# Tuning a nanobody against a Rhizobium histidine kinase

The starting design was a 121-residue nanobody (VHH), seated on a mostly helical surface of a histidine kinase from an unclassified Rhizobium. All structures and outcomes here are computed predictions, so experiments might disagree.

Target, possibly one domain of the protein: MSETNEFISEVTKAAHQLQTLGQDEAHHLILRSVTEIRTMRALVGIPANSNHDAVFDLLKIATSATRQTPGDLARALLMAADMMRTLDMVIDSRAAICLTGTCQSK

Starting binder: QVQLVESGGRLVQTGGSLRLSCAASGDIFSIKLMGWFRQAPGKEREFVAAIFRTGPDTYYADSVAGRFTISRDNAKNTVALQMNSLKPEDTAIYYCAAIAESPDGRYHVYWGQGTQVTVSS

In silico complex, binder last:
Amino acid sequence: MSETNEFISEVTKAAHQLQTLGQDEAHHLILRSVTEIRTMRALVGIPANSNHDAVFDLLKIATSATRQTPGDLARALLMAADMMRTLDMVIDSRAAICLTGTCQSK
Amino acid sequence: QVQLVESGGRLVQTGGSLRLSCAASGDIFSIKLMGWFRQAPGKEREFVAAIFRTGPDTYYADSVAGRFTISRDNAKNTVALQMNSLKPEDTAIYYCAAIAESPDGRYHVYWGQGTQVTVSS
């Protein structure tokens, strides 16, 4: 299990603790997720999408001055986990992708 | 701790251009990402643009894409927002923000005091 997979599990677990999830803890995990998503995108060679990137939604939630419900925070954490999980699947499949010649240029 | 100071906000005409600047000081090496948010009268603060401390990665809100450009100068620990083709709906207080990781691994957001941009018809 990679350090990334451990973090994805941590984010997923936090999302399921709606009643005890503090806003500061949720914001911390969301902000770290933004940096992890950037790192994982660089590993797979996916350029940042400046116009329609779900990272905007994560940043908006984690930087909001207004109160968010535990449900809103949980949905953001699950979205972050899903984005990271999807990227991790691509990274884990790199041997098959590299055999087809799709991942070596980065 | 990170301190942020914005500058450059002023009154401009529709179609004009303006460049905002934000200087960071304090624990500047803890910064992962800097960006700009804005708050128009009677509205919630909204994301405008962000740039990572390293690499070419930039992010823009749909409402400003193609008109605004965020850039950074790591030697001076500044970010800038070049705003072209300004519209009255761009009128807002513009806030600089930094996302930083403290030594204990916790992520924090730091805010500047804001700089007023007014676009007249």
């Amino acid at each position: 299990m990679s350090e990334t997979n451990e973090f994805i599990s941590e984010v997923t677990k936090a999302a399921h603790q709606l009643q005890t999830l503090g806003q500061d803890e949720a914001h911390h995990l969301i902000l770290r997720s933004v940096t992890e998503i950037r790192t994982m995108r660089a590993l797979v060679g996916i350029p940042a999408n400046s116009n329609h990137d779900a990272v905007f939604d994560l940043l908006k939630i984690a930087t909001s001055a207004t109160r968010q419900t535990p449900g809103d925070l949980a949905r953001a954490l699950l979205m972050a986990a899903d984005m990271m999980r999807t990227l991790d699947m691509v990274i884990d499949s790199r041997a098959a992708i590299c055999l087809t010649g799709t991942c070596q240029s980065k | 701790q990170v301190q942020l100071v914005e500058s450059g906000g002023r009154l401009v005409q529709t179609g004009g251009s303006l460049r905002l600047s934000c200087a960071a000081s304090g624990d500047i090496f803890s910064i992962k990402l800097m960006g700009w948010f804005r708050q128009a009268p009677g509205k919630e603060r909204e994301f405008v643009a962000a740039i990572f401390r390293t690499g070419p990665d930039t992010y823009y809100a749909d409402s400003v894409a193609g008109r605004f450009t965020i850039s950074r100068d790591n030697a001076k620990n500044t970010v800038a927002l070049q705003m072209n083709s300004l519209k009255p709906e761009d009128t807002a207080i513009y806030y600089c923000a930094a996302i930083a990781e403290s030594p204990d691994g916790r992520y924090h957001v730091y805010w500047g005091q804001g700089t007023q941009v007014t676009v007249s018809s």

Numbering is sequential along each chain and follows no antibody scheme. In CDR3, Arg106 formed a salt bridge with target Glu25, Tyr107 lay across target His28, Leu31, Arg32 and Thr35, and Ile99 and Val109 touched target Leu31. In CDR2, Phe52, Thr54 and Asp57 gathered around target Arg38, while Tyr59 met target Asp53, Val55 and Phe56. CDR1 reached target Thr35 and Leu59, and the framework aromatics Phe37, Phe47 and Trp111 together covered target Phe56, Leu59 and Thr63.

## Candidate 1: Asp57 to Glu

With Asp57 to Glu in place, the binder was predicted to underperform the starting design. Asp57 had formed a salt bridge with target Arg38 and rested against Ala48. Glutamate keeps the charge and adds a methylene, which may have fitted poorly in this background, but the variant had no reliable pose to inspect.

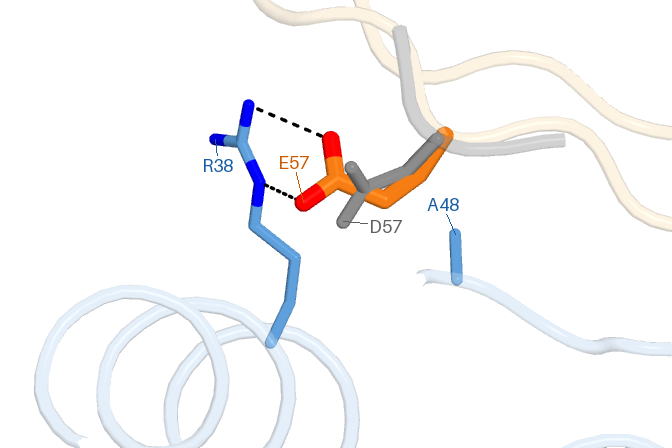
Binder Asp57 to Glu, with the old side chain gray, the new one orange, and target Arg38 and Ala48 blue. Each close-up shows one of several predicted models, with close polar atoms joined by dashes; only those that persist from model to model count as bonds in the text.

## Candidate 2: Tyr59 to Lys, Ile99 to Trp, Arg106 to Lys

Relative to the start, Tyr59 to Lys, Ile99 to Trp and Arg106 to Lys made a far poorer predicted binder. The mutations removed a ring from target Phe56, added bulk at the Leu31 contact and changed the cation that had paired with Glu25. The complex could not be placed with confidence, and any of the three could have been responsible.

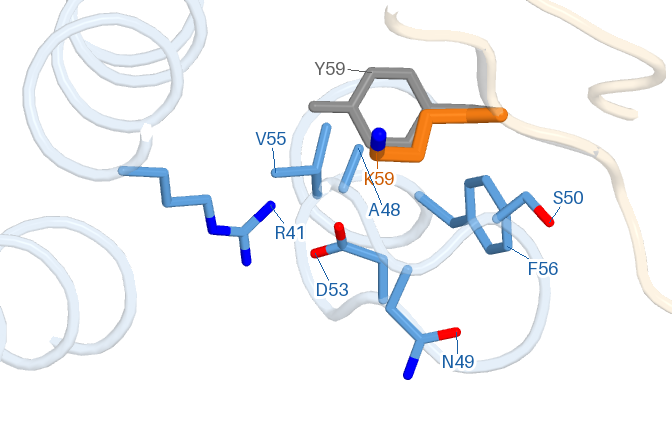
Tyr59 to Lys, laid onto the earlier pose near target Asp53, Val55 and Phe56.

## Candidate 3: Tyr59 to Phe

If I had to sum up the prediction for Tyr59 to Phe in a word, it'd be worse. Only the hydroxyl was removed from the ring that had touched target Asp53, Val55 and Phe56. That polar tip may have helped beside Asp53 in this background, though no dependable pose emerged to support the idea.

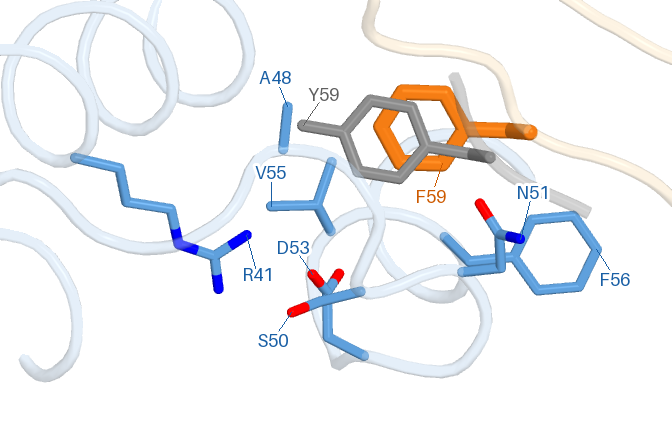
Tyr59 to Phe beside target Asp53, Val55 and Phe56.

## Candidate 4: Tyr59 to Phe, Gly105 to Ala, Val109 to Pro

With Tyr59 to Phe, Gly105 to Ala and Val109 to Pro, predicted binding weakened sharply. Gly105 had grazed target His28, and Val109 had leaned on Leu31. The new pose was uncertain, but the loss exceeded that from Phe59 alone. Both extra mutations restrict the backbone, so they may have distorted CDR3.

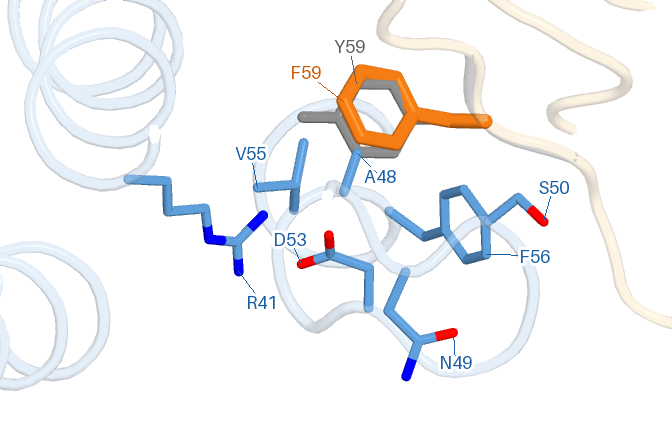
Tyr59 to Phe, overlaid on the earlier pose with target Asp53, Val55 and Phe56.

## Candidate 5: Tyr59 to Val

Once the binder acquired Tyr59 to Val, the complex was expected to be far less stable. A short, branched valine probably could not span target Asp53, Val55 and Phe56 as the ring had, although its own contacts were unresolved. The starting design remained the current lead.

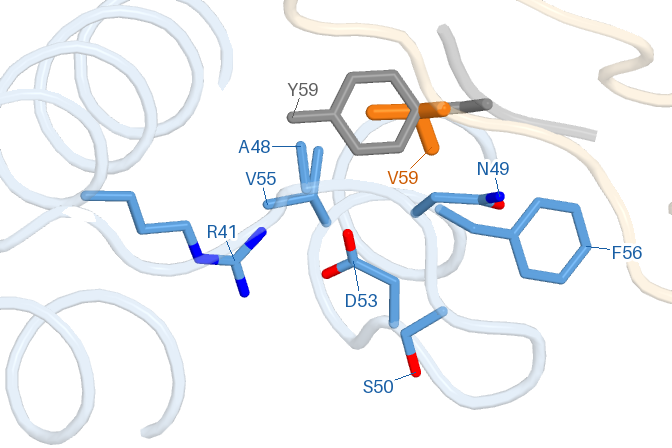
Tyr59 to Val near target Asp53, Val55 and Phe56.

## Candidate 6: Lys32 to His

The model said Lys32 to His strengthened the interface. This CDR1 residue sat against target Thr35 both before and after, so the contacts did not explain the gain. A compact, mostly neutral ring may be easier to bury beside threonine than a flexible cation. This became the current lead.

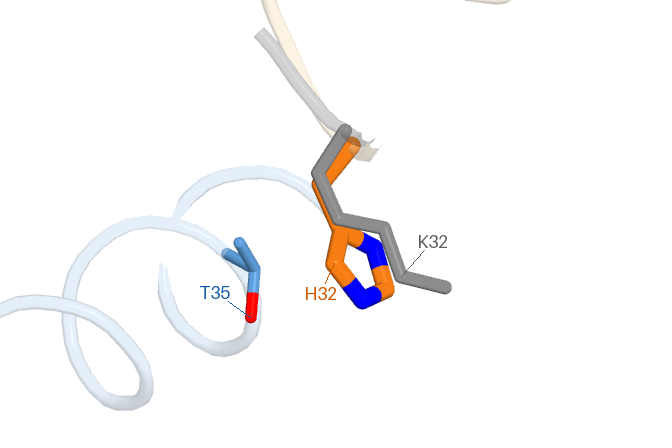
Lys32 to His next to target Thr35.

## Candidate 7: Thr58 to Val, Tyr59 to Arg, Gly105 to Arg

Carrying Thr58 to Val, Tyr59 to Arg and Gly105 to Arg, the modelled binder underperformed the current lead. Arg59 gained a salt bridge with target Asp53, but gave up the packing on Phe56 and came close to target Arg41. Repulsion and lost packing may have outweighed the new ion pair. The other mutations could also have mattered, though Val58 had no consistent contact and Arg105 only brushed target His28.

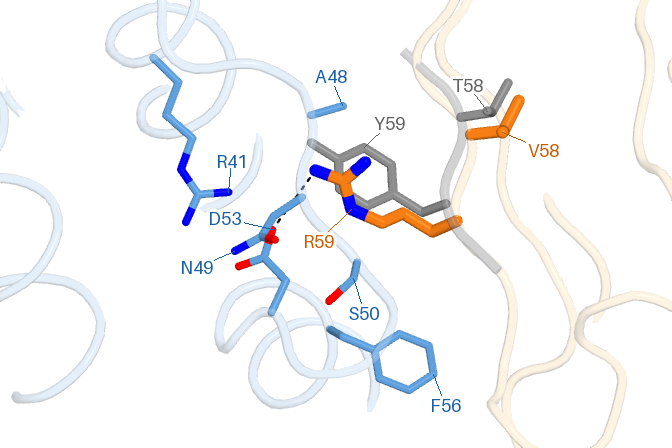
Tyr59 to Arg and Thr58 to Val, with target Arg41, Asp53 and Phe56.

## Candidate 8: Val109 to Thr

Against the current lead, Val109 to Thr gave a much poorer predicted binder. Val109 had nestled against target Leu31 and Thr63. Threonine has nearly the same shape but swaps a methyl for a hydroxyl, so polarity was the likely problem. Without a trustworthy pose, I could not tell whether the interface or the loop itself suffered.

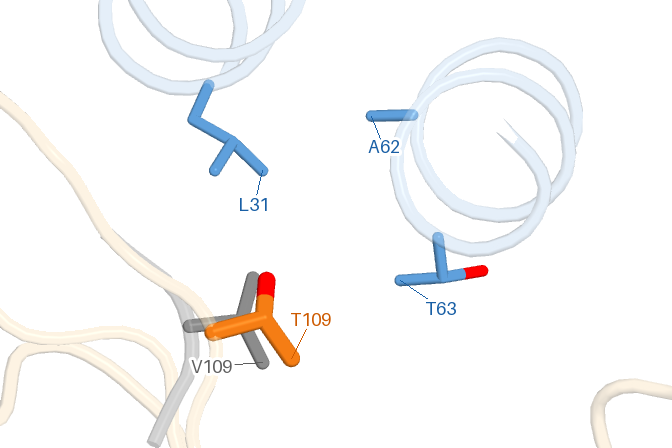
Val109 to Thr near target Leu31, Ala62 and Thr63.

## Candidate 9: Asp57 to Tyr, Thr58 to Val, Ile99 to Val

In a word, the computed result of Asp57 to Tyr, Thr58 to Val and Ile99 to Val was worse. Tyr57 lay against target Arg38, Ala42 and Ala48, but the salt bridge was gone. Val58 skimmed target Ala48 and Ser50, and Val99 still reached Leu31.

Hydrogen bonds also disappeared between binder Thr54 and target Arg38, and between binder Tyr107 and target Thr35. The added packing apparently failed to repay the polar losses, though no single mutation could be blamed.

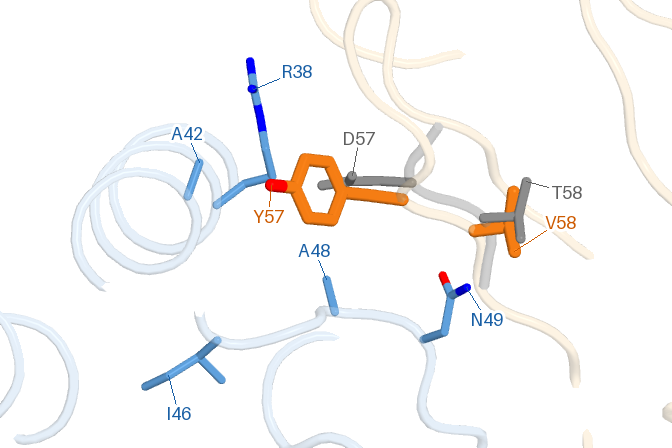
Asp57 to Tyr and Thr58 to Val, with target Arg38, Ala42 and Ala48.

## Candidate 10: Tyr59 to Phe

With Tyr59 to Phe, now alongside His32, predicted binding held about steady. The ring traded contacts with target Asp53 and Phe56 for Ser50 and Val55. The same mutation had hurt the starting design, so the hydroxyl's value seemed to depend on the background. The current lead kept Tyr59.

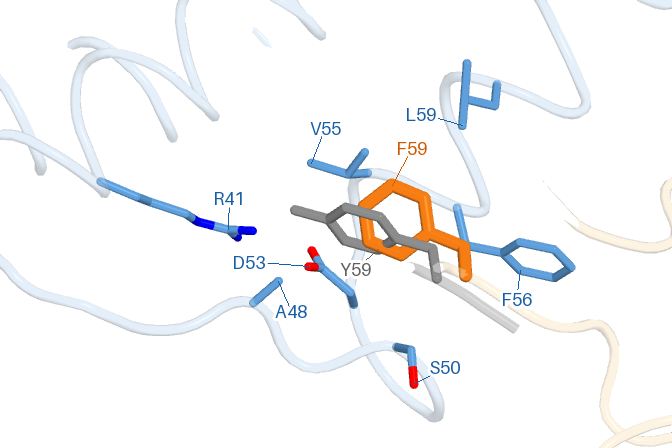
Tyr59 to Phe among target Ser50, Asp53, Val55 and Phe56.

## Candidate 11: Phe52 to Trp

When the binder took on Phe52 to Trp, the complex was predicted to be more stable. In the current lead, Phe52 had packed only against target Arg38, whereas Trp52 also covered Val34 and Thr35. The larger indole plausibly buried more of these neighbouring helical turns. Trp52 was carried forward with His32.

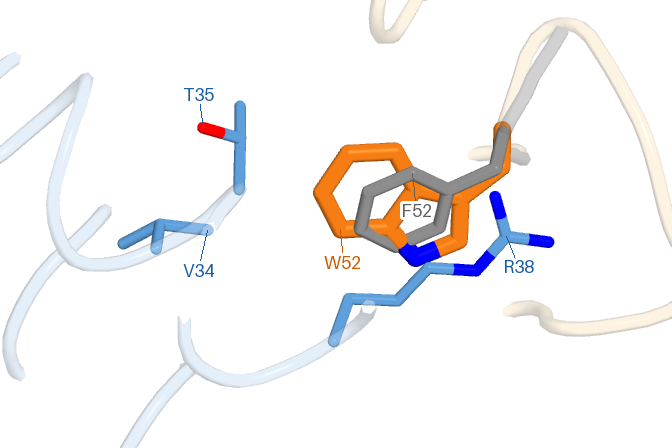
Phe52 to Trp against target Val34, Thr35 and Arg38.

## Candidate 12: Asp57 to Lys, Gly105 to Ser, Arg106 to Ser

According to the model, Asp57 to Lys, Gly105 to Ser and Arg106 to Ser greatly weakened the interface. They removed the salt bridge partners of target Arg38 and Glu25, along with the long side chain resting on His28. No convincing pose remained. Lost charge pairing, perhaps with repulsion between Lys57 and target Arg38, was a reasonable explanation for the set as a whole.

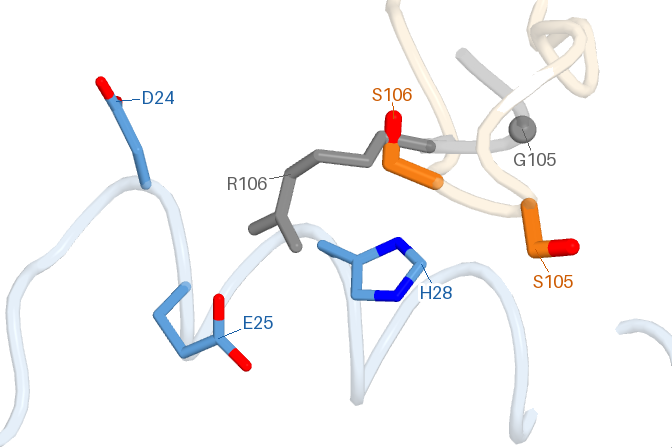
Arg106 to Ser and Gly105 to Ser, laid onto the earlier pose by target Asp24, Glu25 and His28.

## Candidate 13: Phe29 to Ser, Leu33 to Ile, Arg53 to Trp

With Phe29 to Ser, Leu33 to Ile and Arg53 to Trp in place, the binder was predicted to outperform the current lead. Ile33 touched target Leu59 as leucine had, and binder positions 29 and 53 had no lasting contact before or after. Binder Val109 even lost its contact with target Leu31. These contacts left the gain unexplained, and all three mutations entered the current lead together.

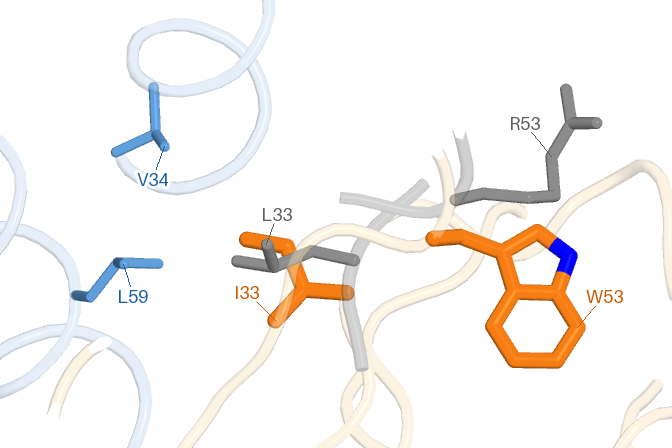
Leu33 to Ile and Arg53 to Trp, with target Val34 and Leu59.

## Candidate 14: Asp57 to Glu

Relative to the current lead, Asp57 to Glu made a roughly equivalent predicted binder. Glu57 preserved the salt bridge with target Arg38. Unlike the starting design, this background apparently accommodated the longer acid. With nothing gained, Asp57 stayed.

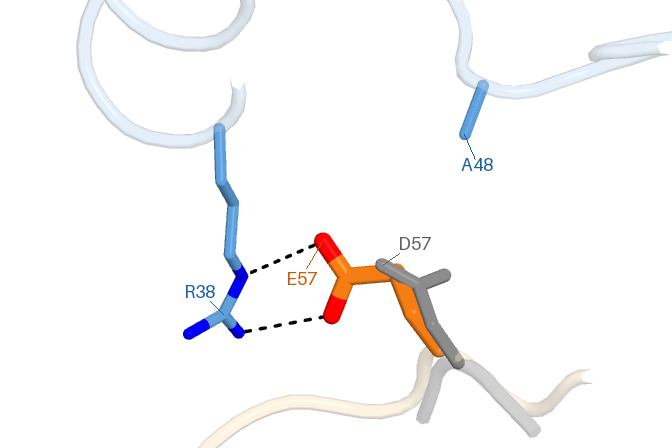
Asp57 to Glu beside target Arg38 and Ala48.

## Candidate 15: Trp52 to Tyr

My short summary of the prediction for Trp52 to Tyr would be far worse. Tyr52 kept touching target Arg38 and hydrogen bonded to the backbone of Val34, but lost the indole's packing on Val34 and Thr35. Binder Ile33 and Tyr59 both lost touch with target Leu59, while Val109 regained target Leu31. This suggested a shift in seating that the new hydrogen bond could not offset, and Trp52 was retained.

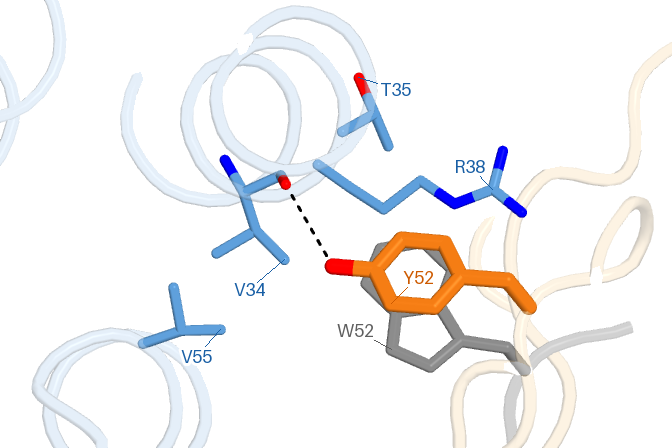
Trp52 to Tyr with target Val34, Thr35, Arg38 and Val55.

## Candidate 16: Tyr107 to Phe

With Tyr107 to Phe, computed binding stayed about level. Phe107 kept the backbone hydrogen bond with target His28 and the packing across His28, Leu31, Arg32 and Thr35. Only the hydrogen bond to Thr35 was lost, suggesting that the ring mattered more than its hydroxyl. The current lead kept Tyr107.

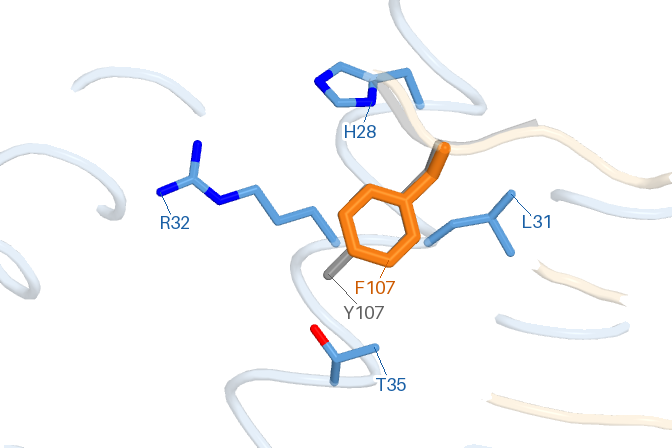
Tyr107 to Phe against target His28, Leu31, Arg32 and Thr35.

## The best design and what this target wants

The best design was candidate 13, which combined Phe29 to Ser, Lys32 to His, Leu33 to Ile, Phe52 to Trp and Arg53 to Trp. It was predicted to be a far better binder than the start, with moderate confidence in its modelled interface.

Final binder: QVQLVESGGRLVQTGGSLRLSCAASGDISSIHIMGWFRQAPGKEREFVAAIWWTGPDTYYADSVAGRFTISRDNAKNTVALQMNSLKPEDTAIYYCAAIAESPDGRYHVYWGQGTQVTVSS

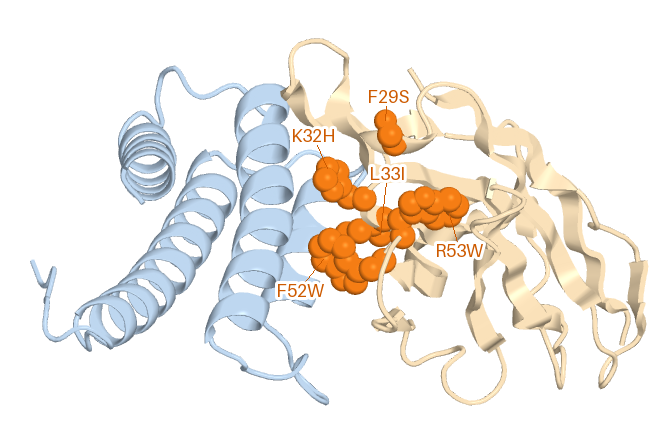
The whole final complex, with the target pale blue, the binder pale orange and the side chains that differ from the start as orange spheres.

The predictions favored broad aromatic packing flanked by complementary charges. That meant tryptophan at binder position 52 over target Val34, Thr35 and Arg38, and tyrosine or phenylalanine at 107 over target His28, Leu31, Arg32 and Thr35. An acid at 57, most dependably aspartate, paired with target Arg38, while binder Arg106 paired with Glu25.

They also favored histidine at 32, valine at 109 and an aromatic at 59, where tyrosine was the safer choice. Nonpolar binder residues Ile33, Phe37, Phe47 and Ile99 covered target Leu59, Thr63, Phe56 and Leu31, respectively.

The changes to avoid, by these predictions, were a smaller ring at 52, valine at 59 and threonine at 109. Cations at 59, proline at 109 and removal of the salt bridges also fared badly, though they were tested only alongside other mutations.